Researcher: The target is a PIN domain-containing protein from Cytophagales: MINRVVVDTNLWISFLITRKYSFLETLINSNKIKLLFSSELLTEFIEVAKRPKFKSYFNESDLDRILQFMKEFSELIEIQSDVHLCRDENDDFLINLCIDGNANYLLTGDHDLLSIGVINNTKIVSYGDFMEEMSLH

The starting nanobody, numbered sequentially along its chain, is: QVQLQESGGGLVQPGGSLRLSCAASGSDFISVDMGWYRQVPGKERELVATIFPLDYTKFADSARGRFTISRGNAKNTVYLQMNNLKPEDTAVYYCWSRRNYRKPIETWGQGTQVTVSS

Here is the predicted structure of the unmutated complex.
């Protein structure tokens, strides 16, 4: 069974800066996960990555590489749901992406999102907990 | 802010082809949705095709298989290649863009007429 995974924007930025996403590559190459995106998530990632405060941490080649990785290994989901569960309404699109994409996991470090726990069949977990869970299987 | 200018409309016979262009100016639009709507007089605008960031595409059922959408090499131009045109494709075609971040902002071109008639 292939797990459908949403990774939040801040975690993608962390992967861009640290270049440490080989665990995801391993899971993708063994057909264990599929990444999910929407226009909102892609736009947010690109806009945040281009902010001056992050530009000193990576060059254009780093950005191109992670964008190509996203394109190659993800499915684009058109959000049609309008559920409002987040304390910050600007994060509701992540919940709606998970619903419309039939996500199994949402990976995030955001405590407000983590406190929701589960939405439908989507488990909201930290990247560390996700890695531990995927390593047991 | 993005400003949009369409070109490439005109008169074509059934079965013919046209290529619409939309030149975008202003900021970098790698992070924006772009696409085409069309409108027949007396009816609502309808989506024809969308190109998303990272060049994902989506088409209305009426366009699938006959039309393609792409960005130019400089990524500041969007093309709609329309093949096997039918009289039902006659409409004003509008380029549009949407910056889908926090509060979405939509921008529309002025439109270009496409007429499919023998």
């Amino acid at each position: 069974m292939i797990n459908r995974v949403v990774v939040d924007t801040n975690l993608w930025i962390s992967f861009l800066i640290t270049r440490k996403y080989s665990f995801l590559e391993t899971l993708i190459n063994s057909n264990k996960i599929k990444l999910l995106f929407s226009s909102e998530l892609l736009t947010e990632f690109i806009e945040v990555a281009k902010r001056p405060k992050f530009k000193s941490y990576f060059n254009e080649s780093d950005l191109d590489r992670i964008l190509q990785f996203m394109k190659e290994f993800s499915e684009l989901i058109e959000i049609q749901s309008d559920v409002h569960l987040c304390r910050d309404e600007n994060d509701d699109f992540l919940i709606n992406l998970c619903i419309d994409g039939n996500a199994n996991y949402l990976l995030t470090g955001d405590h407000d999102l983590l406190s929701i726990g589960v939405i439908n069949n989507t488990k909201i977990v930290s990247y560390g907990d996700f890695m531990e869970e995927m390593s047991l299987h | 802010q993005v400003q949009l200018q369409e070109s490439g409309g005109g008169l074509v016979q059934p079965g013919g082809s046209l290529r619409l262009s939309c030149a975008a100016s202003g900021s970098d639009f790698i992070s924006v949705d772009m696409g085409w709507y069309r409108q027949v007089p007396g009816k609502e605008r309808e989506l024809v095709a969308t190109i998303f960031p990272l060049d994902y595409t989506k088409f209305a059922d009426s366009a699938r298989g006959r039309f393609t959408i792409s960005r130019g090499n400089a990524k500041n131009t969007v093309y709609l290649q329309m093949n096997n045109l039918k009289p039902e494709d006659t409409a004003v075609y509008y380029c549009w863009s949407r910056r889908n971040y926090r509060k979405p902002i939509e921008t529309w071109g002025q439109g270009t007429q496409v007429t499919v008639s023998s």

Modeller: All structures and binding outcomes here come from computation, not from measurement.

Researcher: What does R98G in the binder's CDR3 do?

Modeller: Predicted affinity is much lower. Arg98 has no steady contact with the target, and the variant has no reliable pose, so contacts don't explain the result. Glycine may make the loop too flexible.

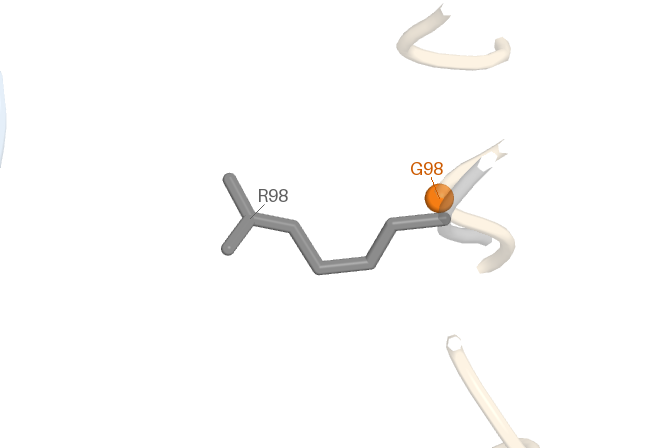
R98G overlaid on the earlier pose, with the old side chain gray and the new orange; target residues, blue elsewhere, are too distant to appear. Here and below, any dashes link polar atoms that lie close in one sampled model; the text counts only contacts that most of the models share.

Researcher: And S31E, in CDR1?

Modeller: That is a large predicted loss. Ser31 rests against the target's Thr43, Ile46 and Glu47, hydrogen-bonding to Glu47 and, through backbone, to Thr43. The variant cannot be placed confidently, but glutamate would plausibly crowd this helix and repel Glu47.

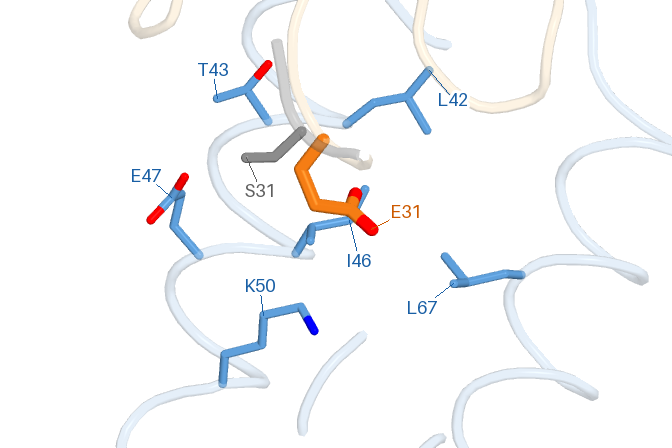
S31E overlaid on the earlier pose, near target Thr43, Ile46 and Glu47.

Researcher: How does N100Q in CDR3 fare?

Modeller: Predicted binding is far weaker, with no dependable pose. Asn100 hydrogen-bonds to the target's Ser39 and Glu40 and lies against Glu40. Glutamine keeps the amide but adds a carbon, perhaps overshooting those partners.

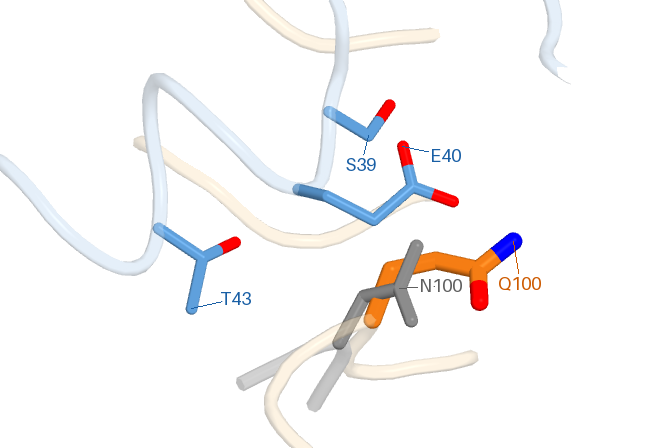
N100Q with target Ser39, Glu40 and Thr43.

Researcher: What about I30E in CDR1?

Modeller: It is predicted to diminish binding sharply. Ile30 only grazes the target's Ile46 and Lys50, and the variant's placement is uncertain. Such light contact explains little, though a hydrophobic residue may help shape the loop.

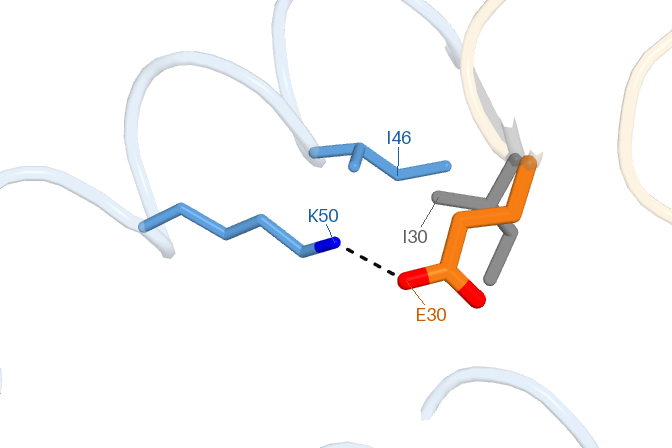
I30E with target Ile46 and Lys50.

Researcher: And D55W, in CDR2?

Modeller: Predicted affinity is far lower. Asp55 just brushes the target's Lys71, and no convincing pose emerges with tryptophan. Losing a negative charge near that lysine could matter, as could forcing a bulky ring into the loop.

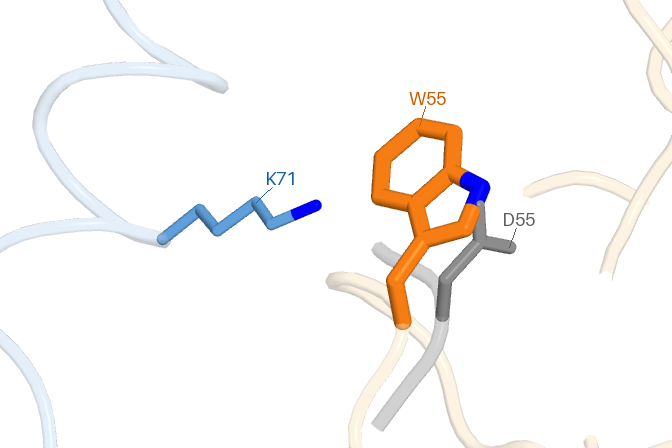
D55W with target Lys71.

Researcher: What happens with S31P?

Modeller: Predicted binding is greatly reduced, and the pose is unresolved. Proline lacks serine's hydroxyl and backbone NH and restricts the backbone, which may disrupt the hydrogen bonding to the target's Thr43 and Glu47.

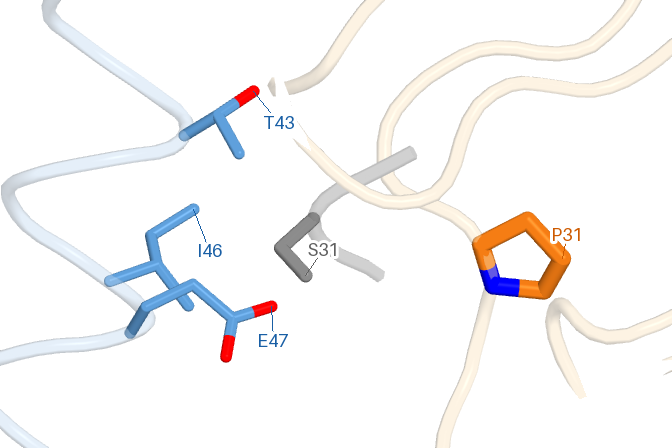
S31P overlaid on the earlier pose, near target Thr43, Ile46 and Glu47.

Researcher: What does D33E in CDR1 give?

Modeller: A large predicted loss. Asp33 hydrogen-bonds to the target's Ser39, whereas the glutamate variant has no trustworthy pose. Since the charge is the same, side-chain length is the likely problem.

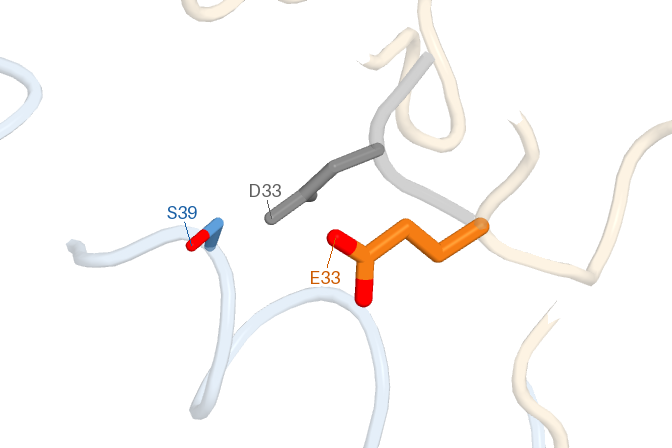
D33E with target Ser39.

Researcher: How about Y101M in CDR3?

Modeller: Predicted binding is much weaker. Tyr101 lies across the target's Thr43, Glu44 and Glu47 and hydrogen-bonds to Arg51. The variant's position is uncertain, but methionine offers neither the flat ring nor the hydroxyl.

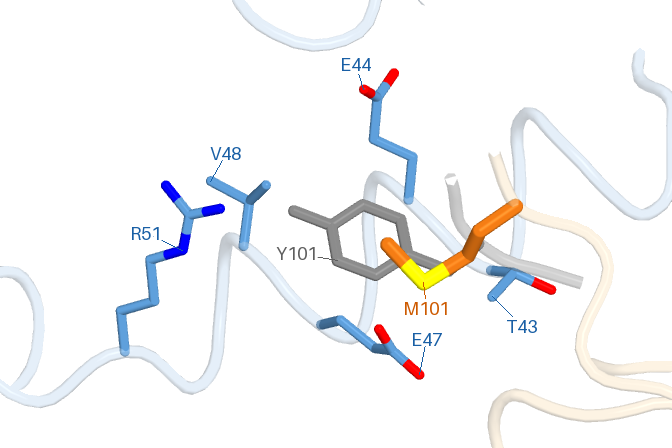
Y101M with target Thr43, Glu44, Glu47 and Arg51.

Researcher: And S31M?

Modeller: Predicted affinity is lower, though less drastically than with glutamate or proline. Again there is no reliable pose. All three replacements suggest that a small polar residue suits this spot against the target's Thr43, Ile46 and Glu47.

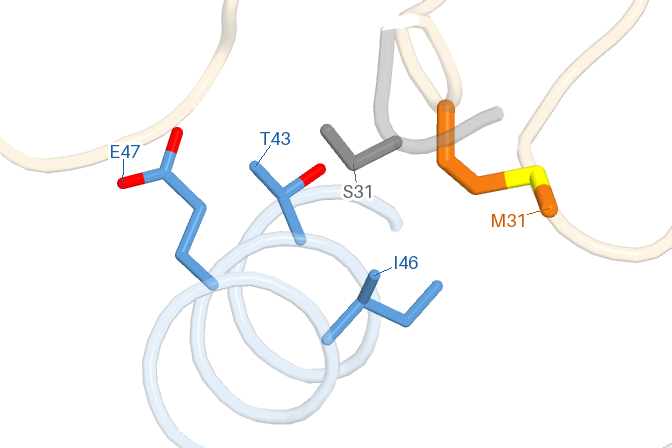
S31M with target Thr43, Ile46 and Glu47.

Researcher: What does Y56W in CDR2 do?

Modeller: It is predicted to boost binding, and this variant becomes the working design. Tyr56 sits against the target's Leu42, Lys71 and Leu76 and hydrogen-bonds to Ser74. Trp56 keeps that packing and leans on Ser74 instead of bonding to it. Its broader ring may cover this largely greasy patch better. The gain comes despite the binder's Asp28 losing its salt bridge to target Lys50.

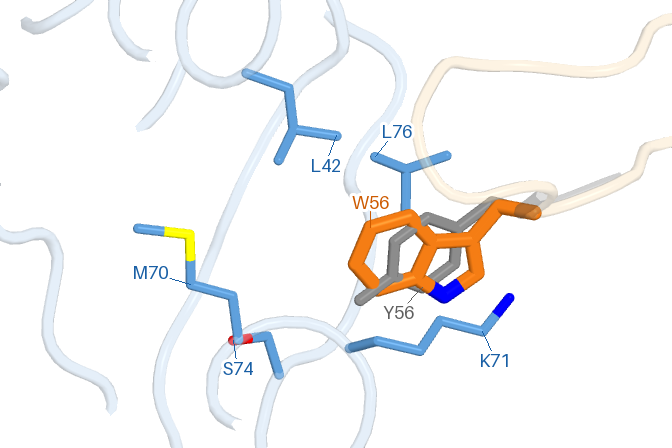
Y56W with target Leu42, Lys71, Ser74 and Leu76.

Researcher: What about adding P53I, also in CDR2?

Modeller: Predicted binding is improved, so the working design now carries Y56W and P53I. Pro53 touches only the target's Leu42, while Ile53 also reaches Ser39 and Thr43, its branched side chain probably filling more space. Elsewhere, the binder's Phe52 gains packing against target Glu78 and its Asn100 against Ser39, while Trp56 slips off Ser74.

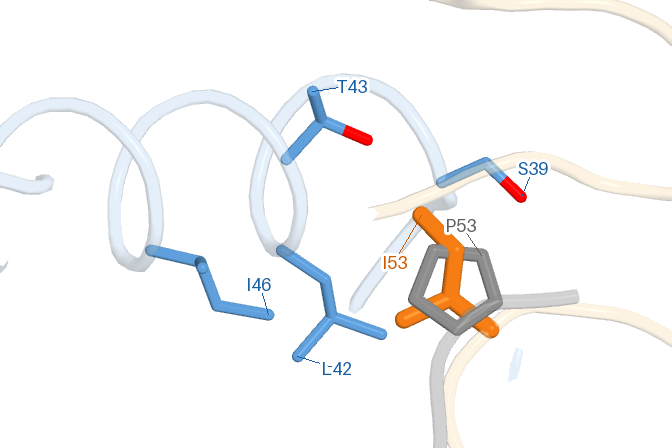
P53I with target Ser39, Leu42 and Thr43.

Researcher: How does R99W in CDR3 compare with that?

Modeller: Predicted binding is essentially unchanged, and Arg99 stays. Arginine forms a salt bridge with the target's Glu47. Tryptophan hydrogen-bonds to the same glutamate and lies against both it and Thr43, apparently an even trade.

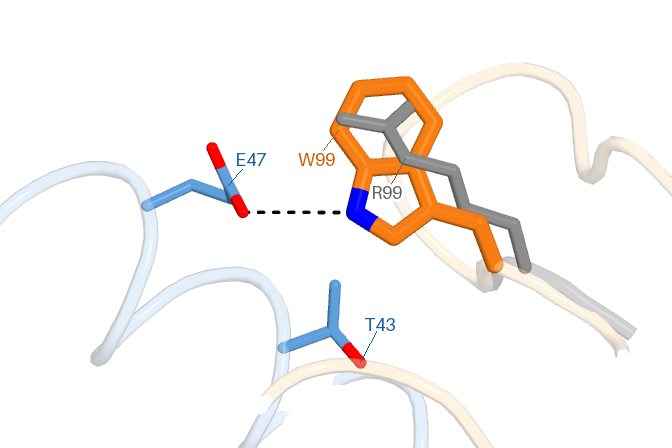
R99W with target Thr43 and Glu47.

Researcher: And Y101N?

Modeller: Predicted affinity is lower. In the working design, Tyr101 still covers the target's Thr43, Glu44 and Glu47, but the smaller asparagine merely skims Glu40. The binder's Arg102 gains a salt bridge to Glu44, yet Arg99 loses its own to Glu47, and Leu54 and Asn100 stop packing against target Lys71 and Glu40, respectively. The ring may help seat the wider interface.

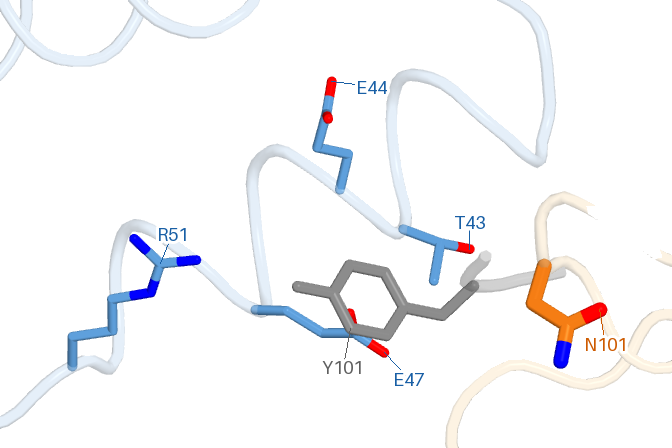
Y101N with target Thr43, Glu44, Glu47 and Arg51.

Researcher: What about Y101L?

Modeller: That is a predicted loss too. Leucine keeps the target's Thr43 and Glu47 but misses Glu44, and predicted binding falls even though the binder's Arg102 is no longer near the like-charged target Arg51. Together with methionine and asparagine, this suggests that tyrosine's broad ring matters more than hydrophobicity or polarity alone.

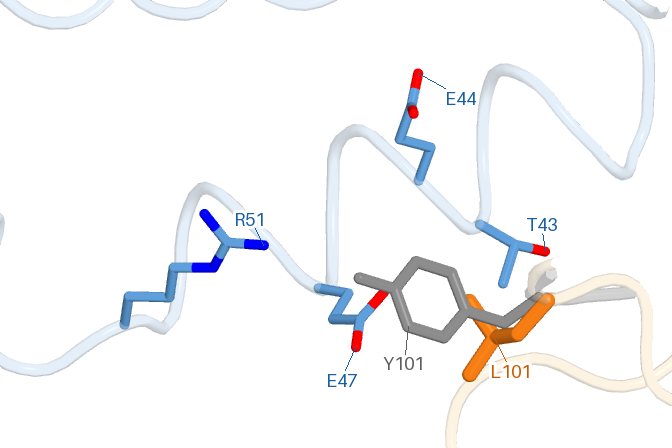
Y101L with target Thr43, Glu44, Glu47 and Arg51.

Researcher: What happens with R102M in CDR3?

Modeller: Predicted binding is far weaker. Methionine keeps the contact with the target's Asn90 and removes the positive charge near Arg51. However, the binder's Arg99 loses its salt bridge to Glu47, while Leu54 and Lys58 lose packing against target Lys71 and Glu78, respectively. Arginine may help orient the binder on this acidic surface, though its own contacts don't show how.

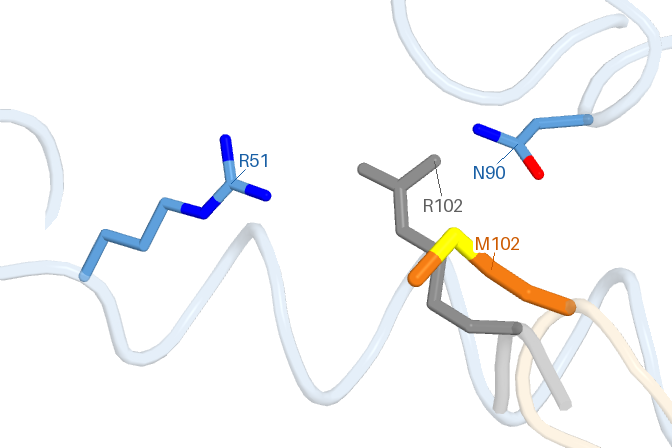
R102M with target Arg51 and Asn90.

Researcher: And F52K, in CDR2?

Modeller: Predicted affinity is much lower. Phe52 lies against the target's Leu76 and Glu78. Lysine retains only Leu76 and forms no salt bridge with Glu78, and the binder's Lys58 also stops packing on that glutamate. A flexible, charged chain seems a poor substitute for the ring.

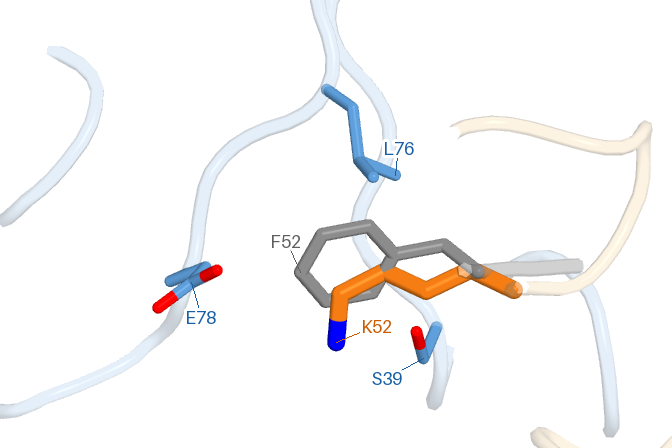
F52K with target Ser39, Leu76 and Glu78.

Researcher: What does W56Q do?

Modeller: Predicted binding is about the same, so Trp56 stays. Glutamine keeps the target's Leu76 but gives up Leu42 and Lys71. The binder's Leu54 loses its backbone hydrogen bond to Lys71, and Lys58 and Tyr101 lose packing against Glu78 and Glu47, respectively. In exchange, Asp55 forms a salt bridge with target Lys71, Leu54 meets Met70, and Ile30 settles against Ile46. These shifts may compensate, so a large ring is not essential here, at least alongside Ile53.

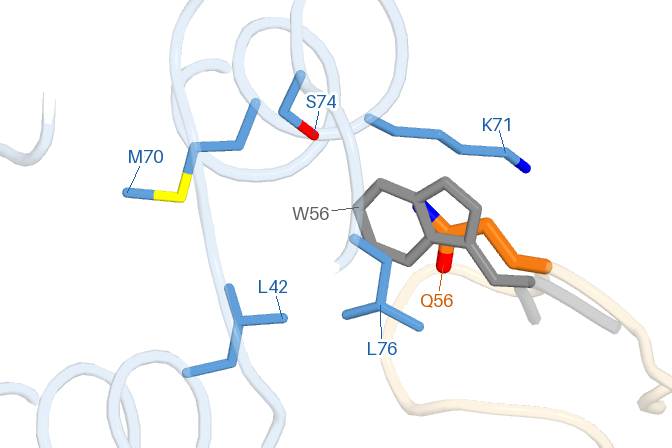
W56Q with target Leu42, Lys71 and Leu76.

Researcher: Which design comes out best overall?

Modeller: The one with the mutations Y56W and P53I. Its predicted binding is far stronger than the starting nanobody's, though confidence in the modelled interface is only moderate. Its sequence is: QVQLQESGGGLVQPGGSLRLSCAASGSDFISVDMGWYRQVPGKERELVATIFILDWTKFADSARGRFTISRGNAKNTVYLQMNNLKPEDTAVYYCWSRRNYRKPIETWGQGTQVTVSS

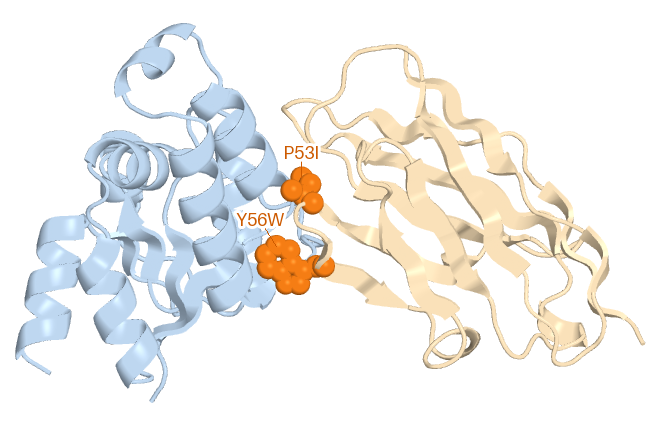
The final complex, with the target pale blue, the binder pale orange and the changed side chains as orange spheres.

Researcher: So what does this target want from a binder?

Modeller: The predictions favor hydrophobic CDR2 side chains over the target's Leu42, Leu67, Lys71 and Leu76: a ring at binder position 52, isoleucine at 53, the existing leucine at 54, and tryptophan at 56, where glutamine does about as well. Beside them, the binder's Lys58 pairs with target Glu78.

Along the target's Ser39 to Glu47 stretch, they favor the binder's short polar Asp33 and Asn100, tyrosine at 101, and either arginine or tryptophan at 99 to engage Glu47.

They disfavor lengthening Asp33 or Asn100, enlarging Ser31, and trading the rings at 52 or 101 for non-aromatic chains. They also favor keeping Ile30, Asp55, Arg98 and Arg102, since sparse contacts or an apparent charge conflict do not make a residue safe to replace.